# Interface mutations in a minibinder against a Mesorhizobium HicB family protein

A helical isoleucine, flanked by arginines and a glycine-containing loop, marks the binding site on the target, a HicB family protein from Mesorhizobium. The binder is a helical miniprotein of 87 residues. All structures and outcomes here are computed predictions, and none has been confirmed by experiment.

Target sequence: MTDEKRLQRYICILDPTNAWTVWDCEMEMPASLGGQLLTGRPKERAEAARAILERIHKSKMDGGKPNRLLD

Starting binder: MNKREKALKSILDLISEIAEWGVNEMKKMSLEEAKETMKAFMEELKEIVKKAIKELPEYENEIKKRLKNVEKEFEKIIALKAKKEAQ

Binder helix 1 lies against target Ile52 and Arg55, while helix 2 meets target Ile56 and the loop from Leu33 to Gln36. Mutations always refer to the binder. Each design is built from, and compared with, the best design so far.

## Helix 1 and the surface around target Ile52

Glu17→Asp/Ala19→Gly is predicted to be very helpful. Asp17 keeps the packing on target Ile52 and the salt bridge to Arg55, while position 19 has no steady contact before or after. The binder shifts, and its Ser10 loses a backbone hydrogen bond to target Arg55. The shorter acid may allow a better fit, but neither mutation is tested alone. Both are carried forward.

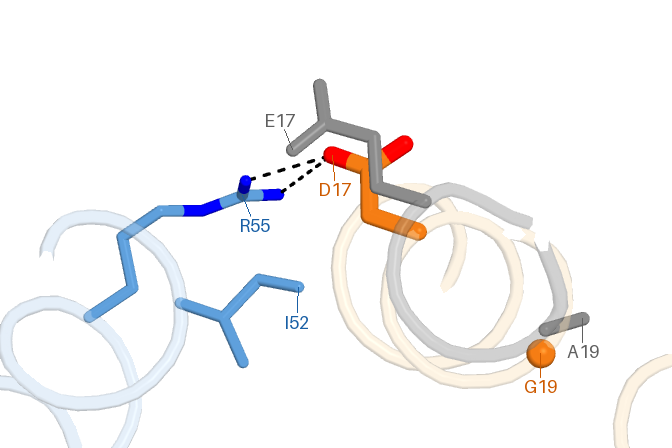
Glu17→Asp/Ala19→Gly with target Ile52 and Arg55, showing old side chains in gray, new ones in orange and target residues in blue. Each close-up shows one of several predicted models, with close polar atoms joined by dashes; a bond that most other predictions lack is treated as absent in the text.

Lys3→Leu/Trp21→Met is predicted to be harmful and is not kept. Binder Trp21 spans target Leu33, Leu38, Arg45, Ala48, Ala49 and Ile52 and hydrogen-bonds to the Arg45 backbone. Methionine, in a shifted pose, reaches only Leu33. Position 3 lies outside the interface, so the missing indole is the likelier cause.

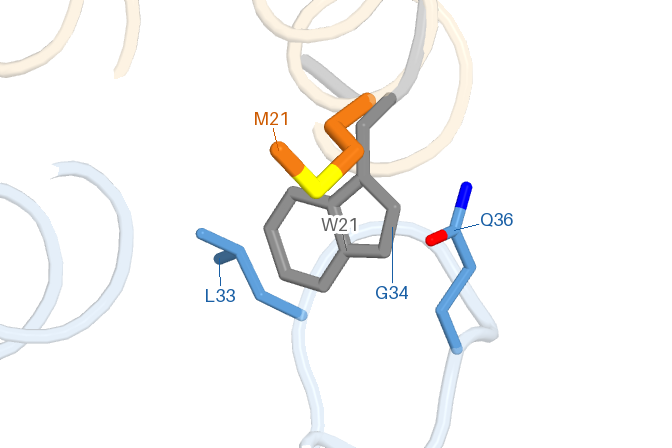
Trp21→Met near target Leu33, Gly34 and Gln36, with the old binder laid onto the new pose.

For Asp13→Gln/Asp17→Tyr/Trp21→Tyr/Ala40→Asn, the predicted effect is very harmful. No reliable binding arrangement emerges, so the new contacts are unknown. Tyrosine can reproduce neither the charge of binder Asp17 nor the shape of Trp21, and asparagine may crowd target Gly34. Binder Asp13 only grazes target Arg55 beforehand.

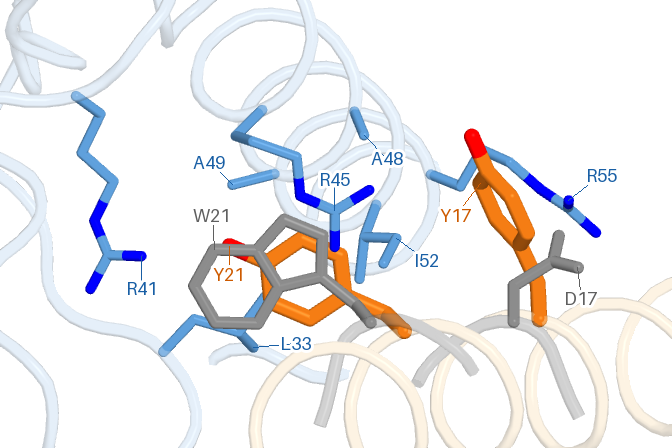
Trp21→Tyr/Asp17→Tyr with target residues including Leu33, Arg45, Ile52 and Arg55.

Lys3→Tyr/Asp13→Glu/Leu14→Tyr is also predicted to be very harmful, and the binder cannot be placed with confidence. Of the residues replaced, only Leu14 rests firmly on the target, against Arg55 and Ile56. An aromatic ring may be too large for that space.

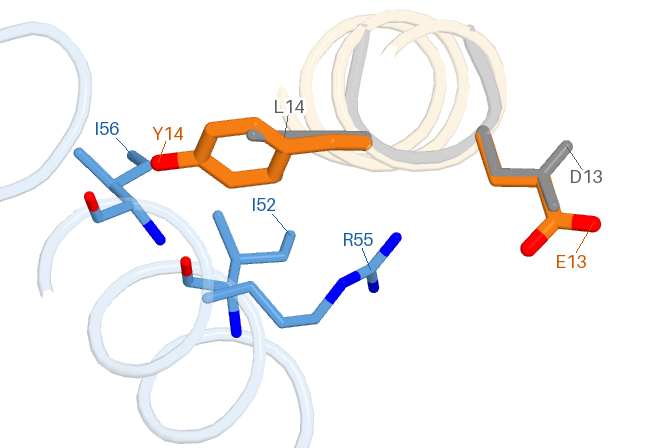
Leu14→Tyr/Asp13→Glu laid onto the earlier pose, beside target Ile52, Arg55 and Ile56.

A harmful effect is predicted for Ser10→Asp/Trp21→Leu. The pose shifts, and position 10 loses its faint contact with target Arg55. Binder Leu21 touches Leu33 and Gln36 in the target loop but no longer reaches the helix, suggesting that hydrophobicity alone cannot replace tryptophan.

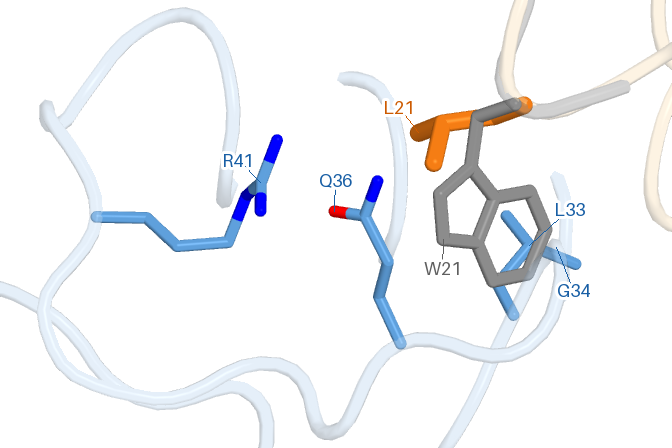
Trp21→Leu near target Leu33, Gln36 and Arg41, with the old binder laid onto the new pose.

## The arginine flanks

Leu14→Trp/Glu25→Gln is predicted to be strongly harmful, leaving the complex poorly defined. In the best design so far, Glu25 forms salt bridges with target Arg41 and Arg45, which neutral glutamine cannot do. Lost charge, added bulk against target Arg55 and Ile56, or both could be responsible.

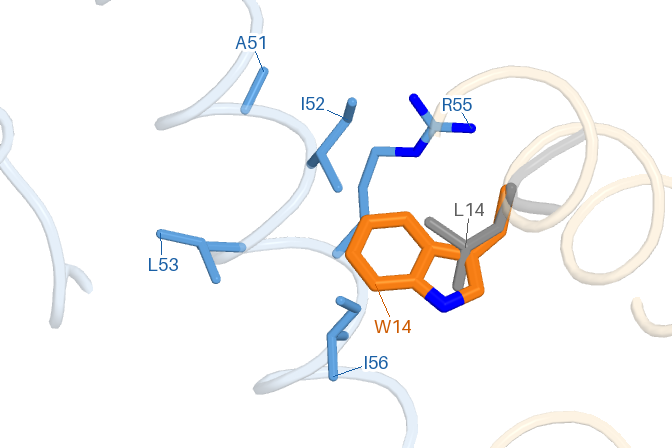
Leu14→Trp laid onto the earlier pose, near target Ile52, Arg55 and Ile56.

Together, Leu14→Arg/Ile18→Met/Glu44→Lys/Glu55→Arg are predicted to be very harmful, and no dependable pose results. Arginine at position 14 would bring positive charge beside target Arg55. The mutations also replace Ile18, which sits on target Ile52 and Ile56, and Glu44, which hydrogen-bonds to the target Gly34 backbone. Binder Glu55 only brushes target Gly63, so it probably matters less.

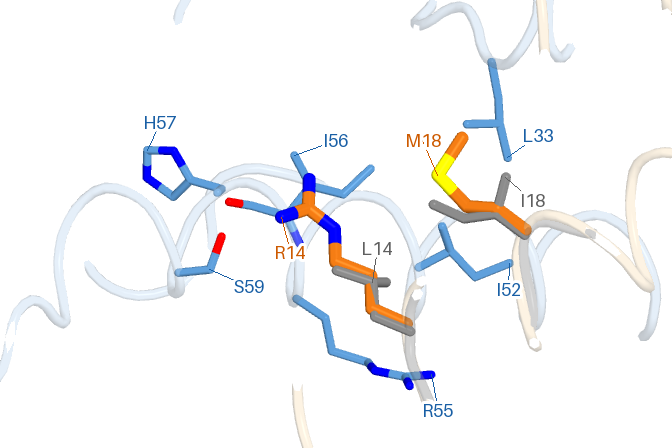
Leu14→Arg/Ile18→Met laid onto the earlier pose, near target Ile52, Arg55, Ile56 and Ser59.

Ser10→Trp/Trp21→Asn is predicted to be severely harmful, with the binder's placement uncertain. Small, polar asparagine probably cannot cover the nonpolar patch between target Leu33 and Ile52. A tryptophan at peripheral position 10 does not compensate.

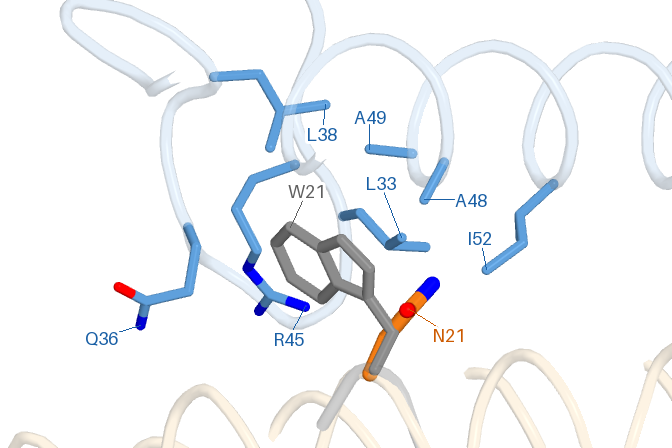
Trp21→Asn laid onto the earlier pose, among target Leu33, Leu38, Arg45 and Ile52.

The prediction for Trp21→Tyr/Glu25→Tyr/Glu44→Phe/Glu55→Ser is likewise very harmful. Without a trustworthy pose, the cause can only be inferred. The design gives up the indole, the charge facing target Arg41 and Arg45, and the side chain that hydrogen-bonds to target Gly34.

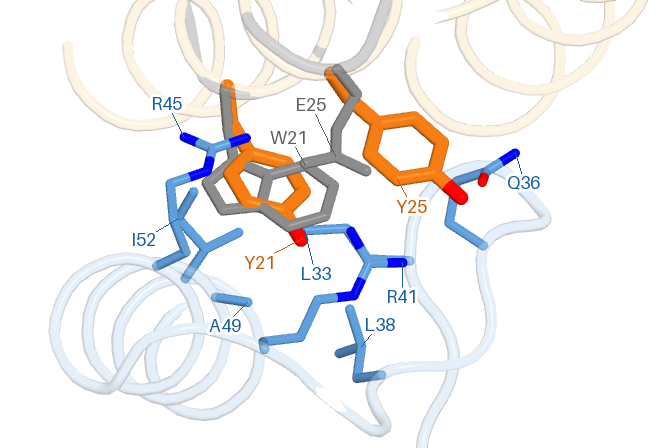
Trp21→Tyr/Glu25→Tyr laid onto the earlier pose, near target Leu33, Arg41, Arg45 and Ile52.

## The target loop and its neighbours

Leu14→Thr/Thr37→His/Glu44→His is predicted to be very harmful. Although the pose shifts, the histidines on helix 2 preserve hydrogen bonds to target Gln36 and the Gly34 backbone. Threonine hydrogen-bonds to target Arg55 and touches Ile56 and Met61. These contacts do not readily explain so large a loss.

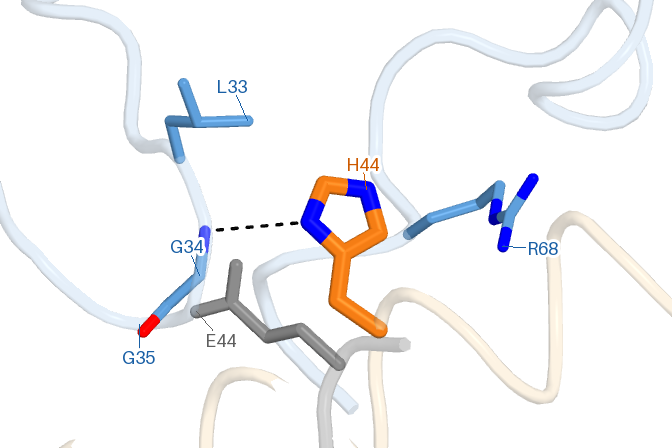
Glu44→His with target Leu33, Gly34, Gly35 and Arg68.

A strongly harmful effect is predicted for Trp21→Met/Glu25→Tyr. Methionine touches only target Ala49, and tyrosine trades the arginine salt bridges for packing on target Leu33, Gly34, Gln36 and Leu38. The shifted binder also brings its Ala40 onto target Ile56, but the new packing apparently cannot offset the losses.

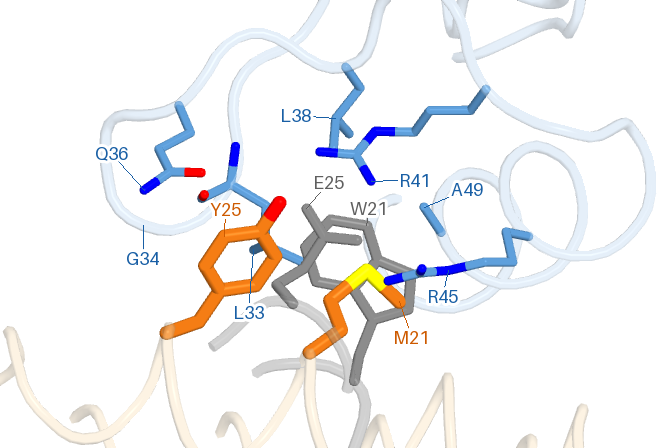
Trp21→Met/Glu25→Tyr with target residues including Leu33, Gln36, Arg41, Arg45 and Ala49.

Lys3→Glu/Ala40→Ser/Lys81→Leu is predicted to be helpful and gives the best design so far. Serine rests on target Gly34 as alanine does, and binder Trp21 and Thr37 gain packing on target Gln36. Positions 3 and 81, on helices 1 and 3, make no steady target contact. Reduced positive charge may suit this arginine-rich site, though no single mutation can be credited.

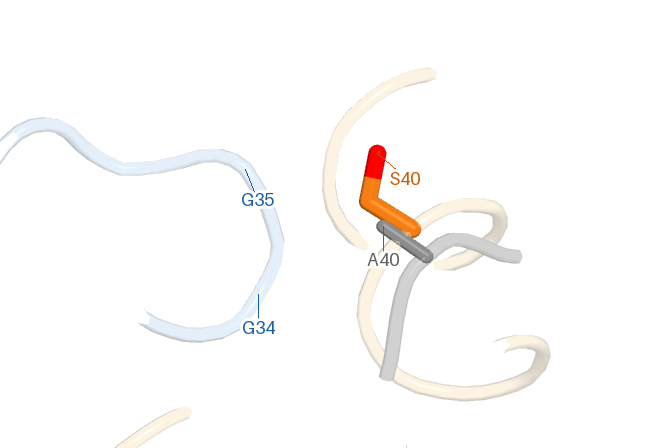
Ala40→Ser beside target Gly34 and Gly35.

Trp21→Leu/Lys28→Ser/Met29→Gln is predicted to be very harmful and is dropped. Leucine retains target Leu33, Ala49 and Ile52 but loses Gln36, Leu38 and Arg45. Binder Gln29 only skims target Gln36, where methionine packs, and binder Ile48 leaves target Ile56. Serine removes a like charge near target Arg45, and binder Asn24 gains a backbone hydrogen bond to that arginine, but the lost packing seems to dominate.

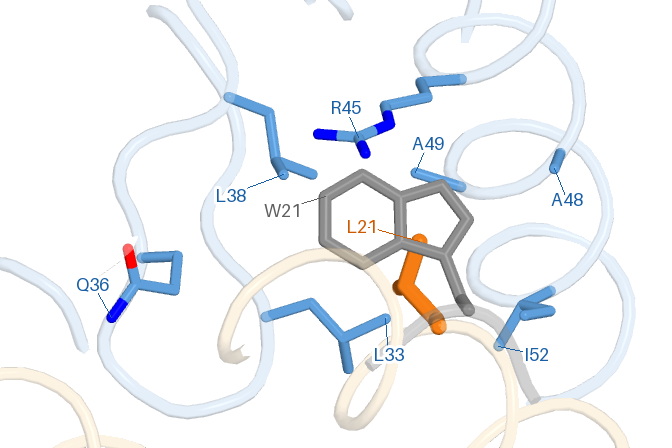
Trp21→Leu among target residues including Leu33, Arg45, Ala49 and Ile52.

For Ile11→Tyr/Lys28→Ser/Leu31→Ala/Ser40→Ala, the predicted effect is helpful, and all are carried forward. Positions 11 and 31 have no steady target contact on either side of this change, and the restored Ala40 still meets target Gly34. Binder Glu25 gains packing on target Gln36. Removing lysine from beside target Arg45 plausibly eases repulsion, here with the tryptophan intact, although that mutation is not isolated.

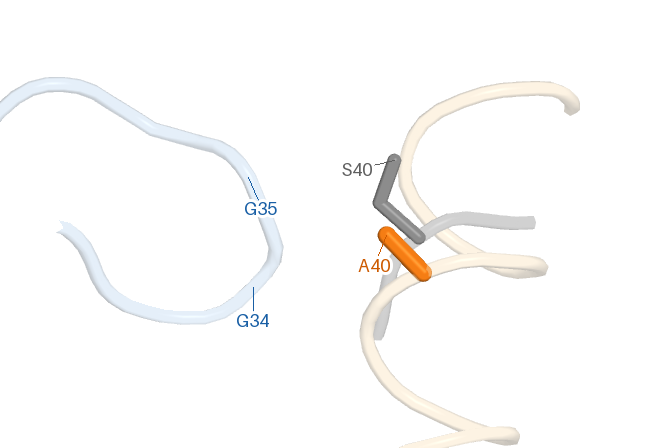
Ser40→Ala beside target Gly34 and Gly35.

Leu14→Glu/Ile18→Leu/Glu25→Asp/Phe41→Gln is predicted to be very harmful, and the complex becomes uncertain. Polar side chains replace Leu14, which covers target Arg55 and Ile56, and Phe41, which covers target Leu33 and Gly34. This probably weakens nonpolar packing. The reshaped side chain at 18 and the shorter reach of Asp25 toward the target arginines may also contribute.

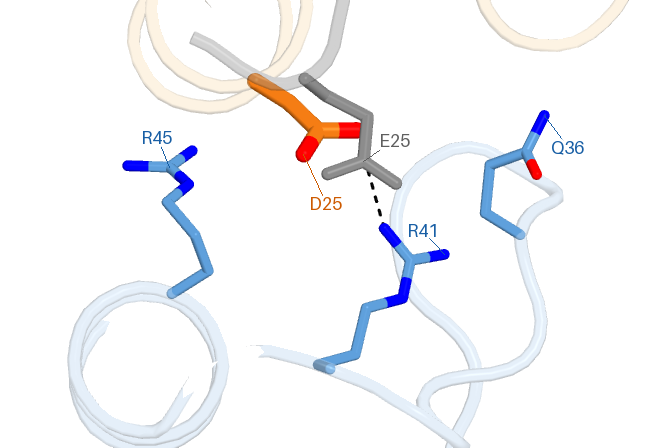
Glu25→Asp with target Gln36, Arg41 and Arg45.

Asp17→Gln/Glu44→Tyr is predicted to be strongly harmful, again without a reliable pose. Glutamine lacks the charge for a salt bridge with target Arg55, and tyrosine may fit poorly where glutamate meets the target Gly34 backbone. Either change could account for the result.

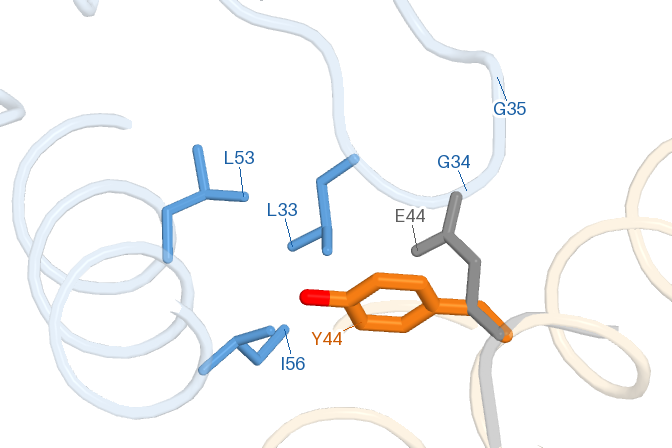
Glu44→Tyr laid onto the earlier pose, near target Leu33, Gly34, Gly35 and Ile56.

## The whole interface

The best design overall carries Lys3→Glu/Ile11→Tyr/Glu17→Asp/Ala19→Gly/Lys28→Ser/Leu31→Ala/Lys81→Leu. It ranks far above the starting binder, and its interface is predicted with confidence.

Final binder: MNEREKALKSYLDLISDIGEWGVNEMKSMSAEEAKETMKAFMEELKEIVKKAIKELPEYENEIKKRLKNVEKEFEKIIALLAKKEAQ

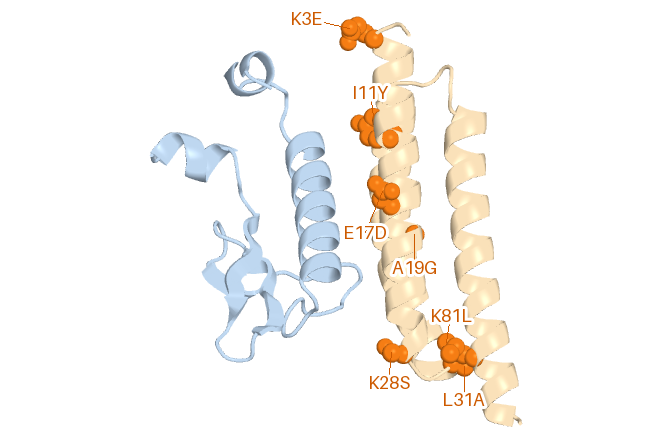
The final complex, with the target in pale blue, the binder in pale orange and side chains that differ from the start as orange spheres.

The predictions favor tryptophan at binder position 21, where it bridges the target's loop and helix and hydrogen-bonds to the Arg45 backbone. Every design replacing it fares worse, though always with other mutations present. Acids are favored on either side, with Asp17 facing target Arg55 and Glu25 facing target Arg41 and Arg45. Medium aliphatic side chains, Leu14 and Ile18, cover the surface around target Ile52 and Ile56.

Along the target loop, the favored binder keeps a small residue at 40, Phe41 for packing and Glu44 for the hydrogen bond to target Gly34. Binder Met29 and Thr37 meet target Gln36, while the unvaried Ile48 and Lys51 rest on target Ile56 and Ser59.

As far as combined mutations can show, the predictions argue against shrinking position 21, placing aromatic or polar residues at 14, and removing the acids at 17, 25 or 44. They also tentatively favor keeping positive charge away from the target's arginines.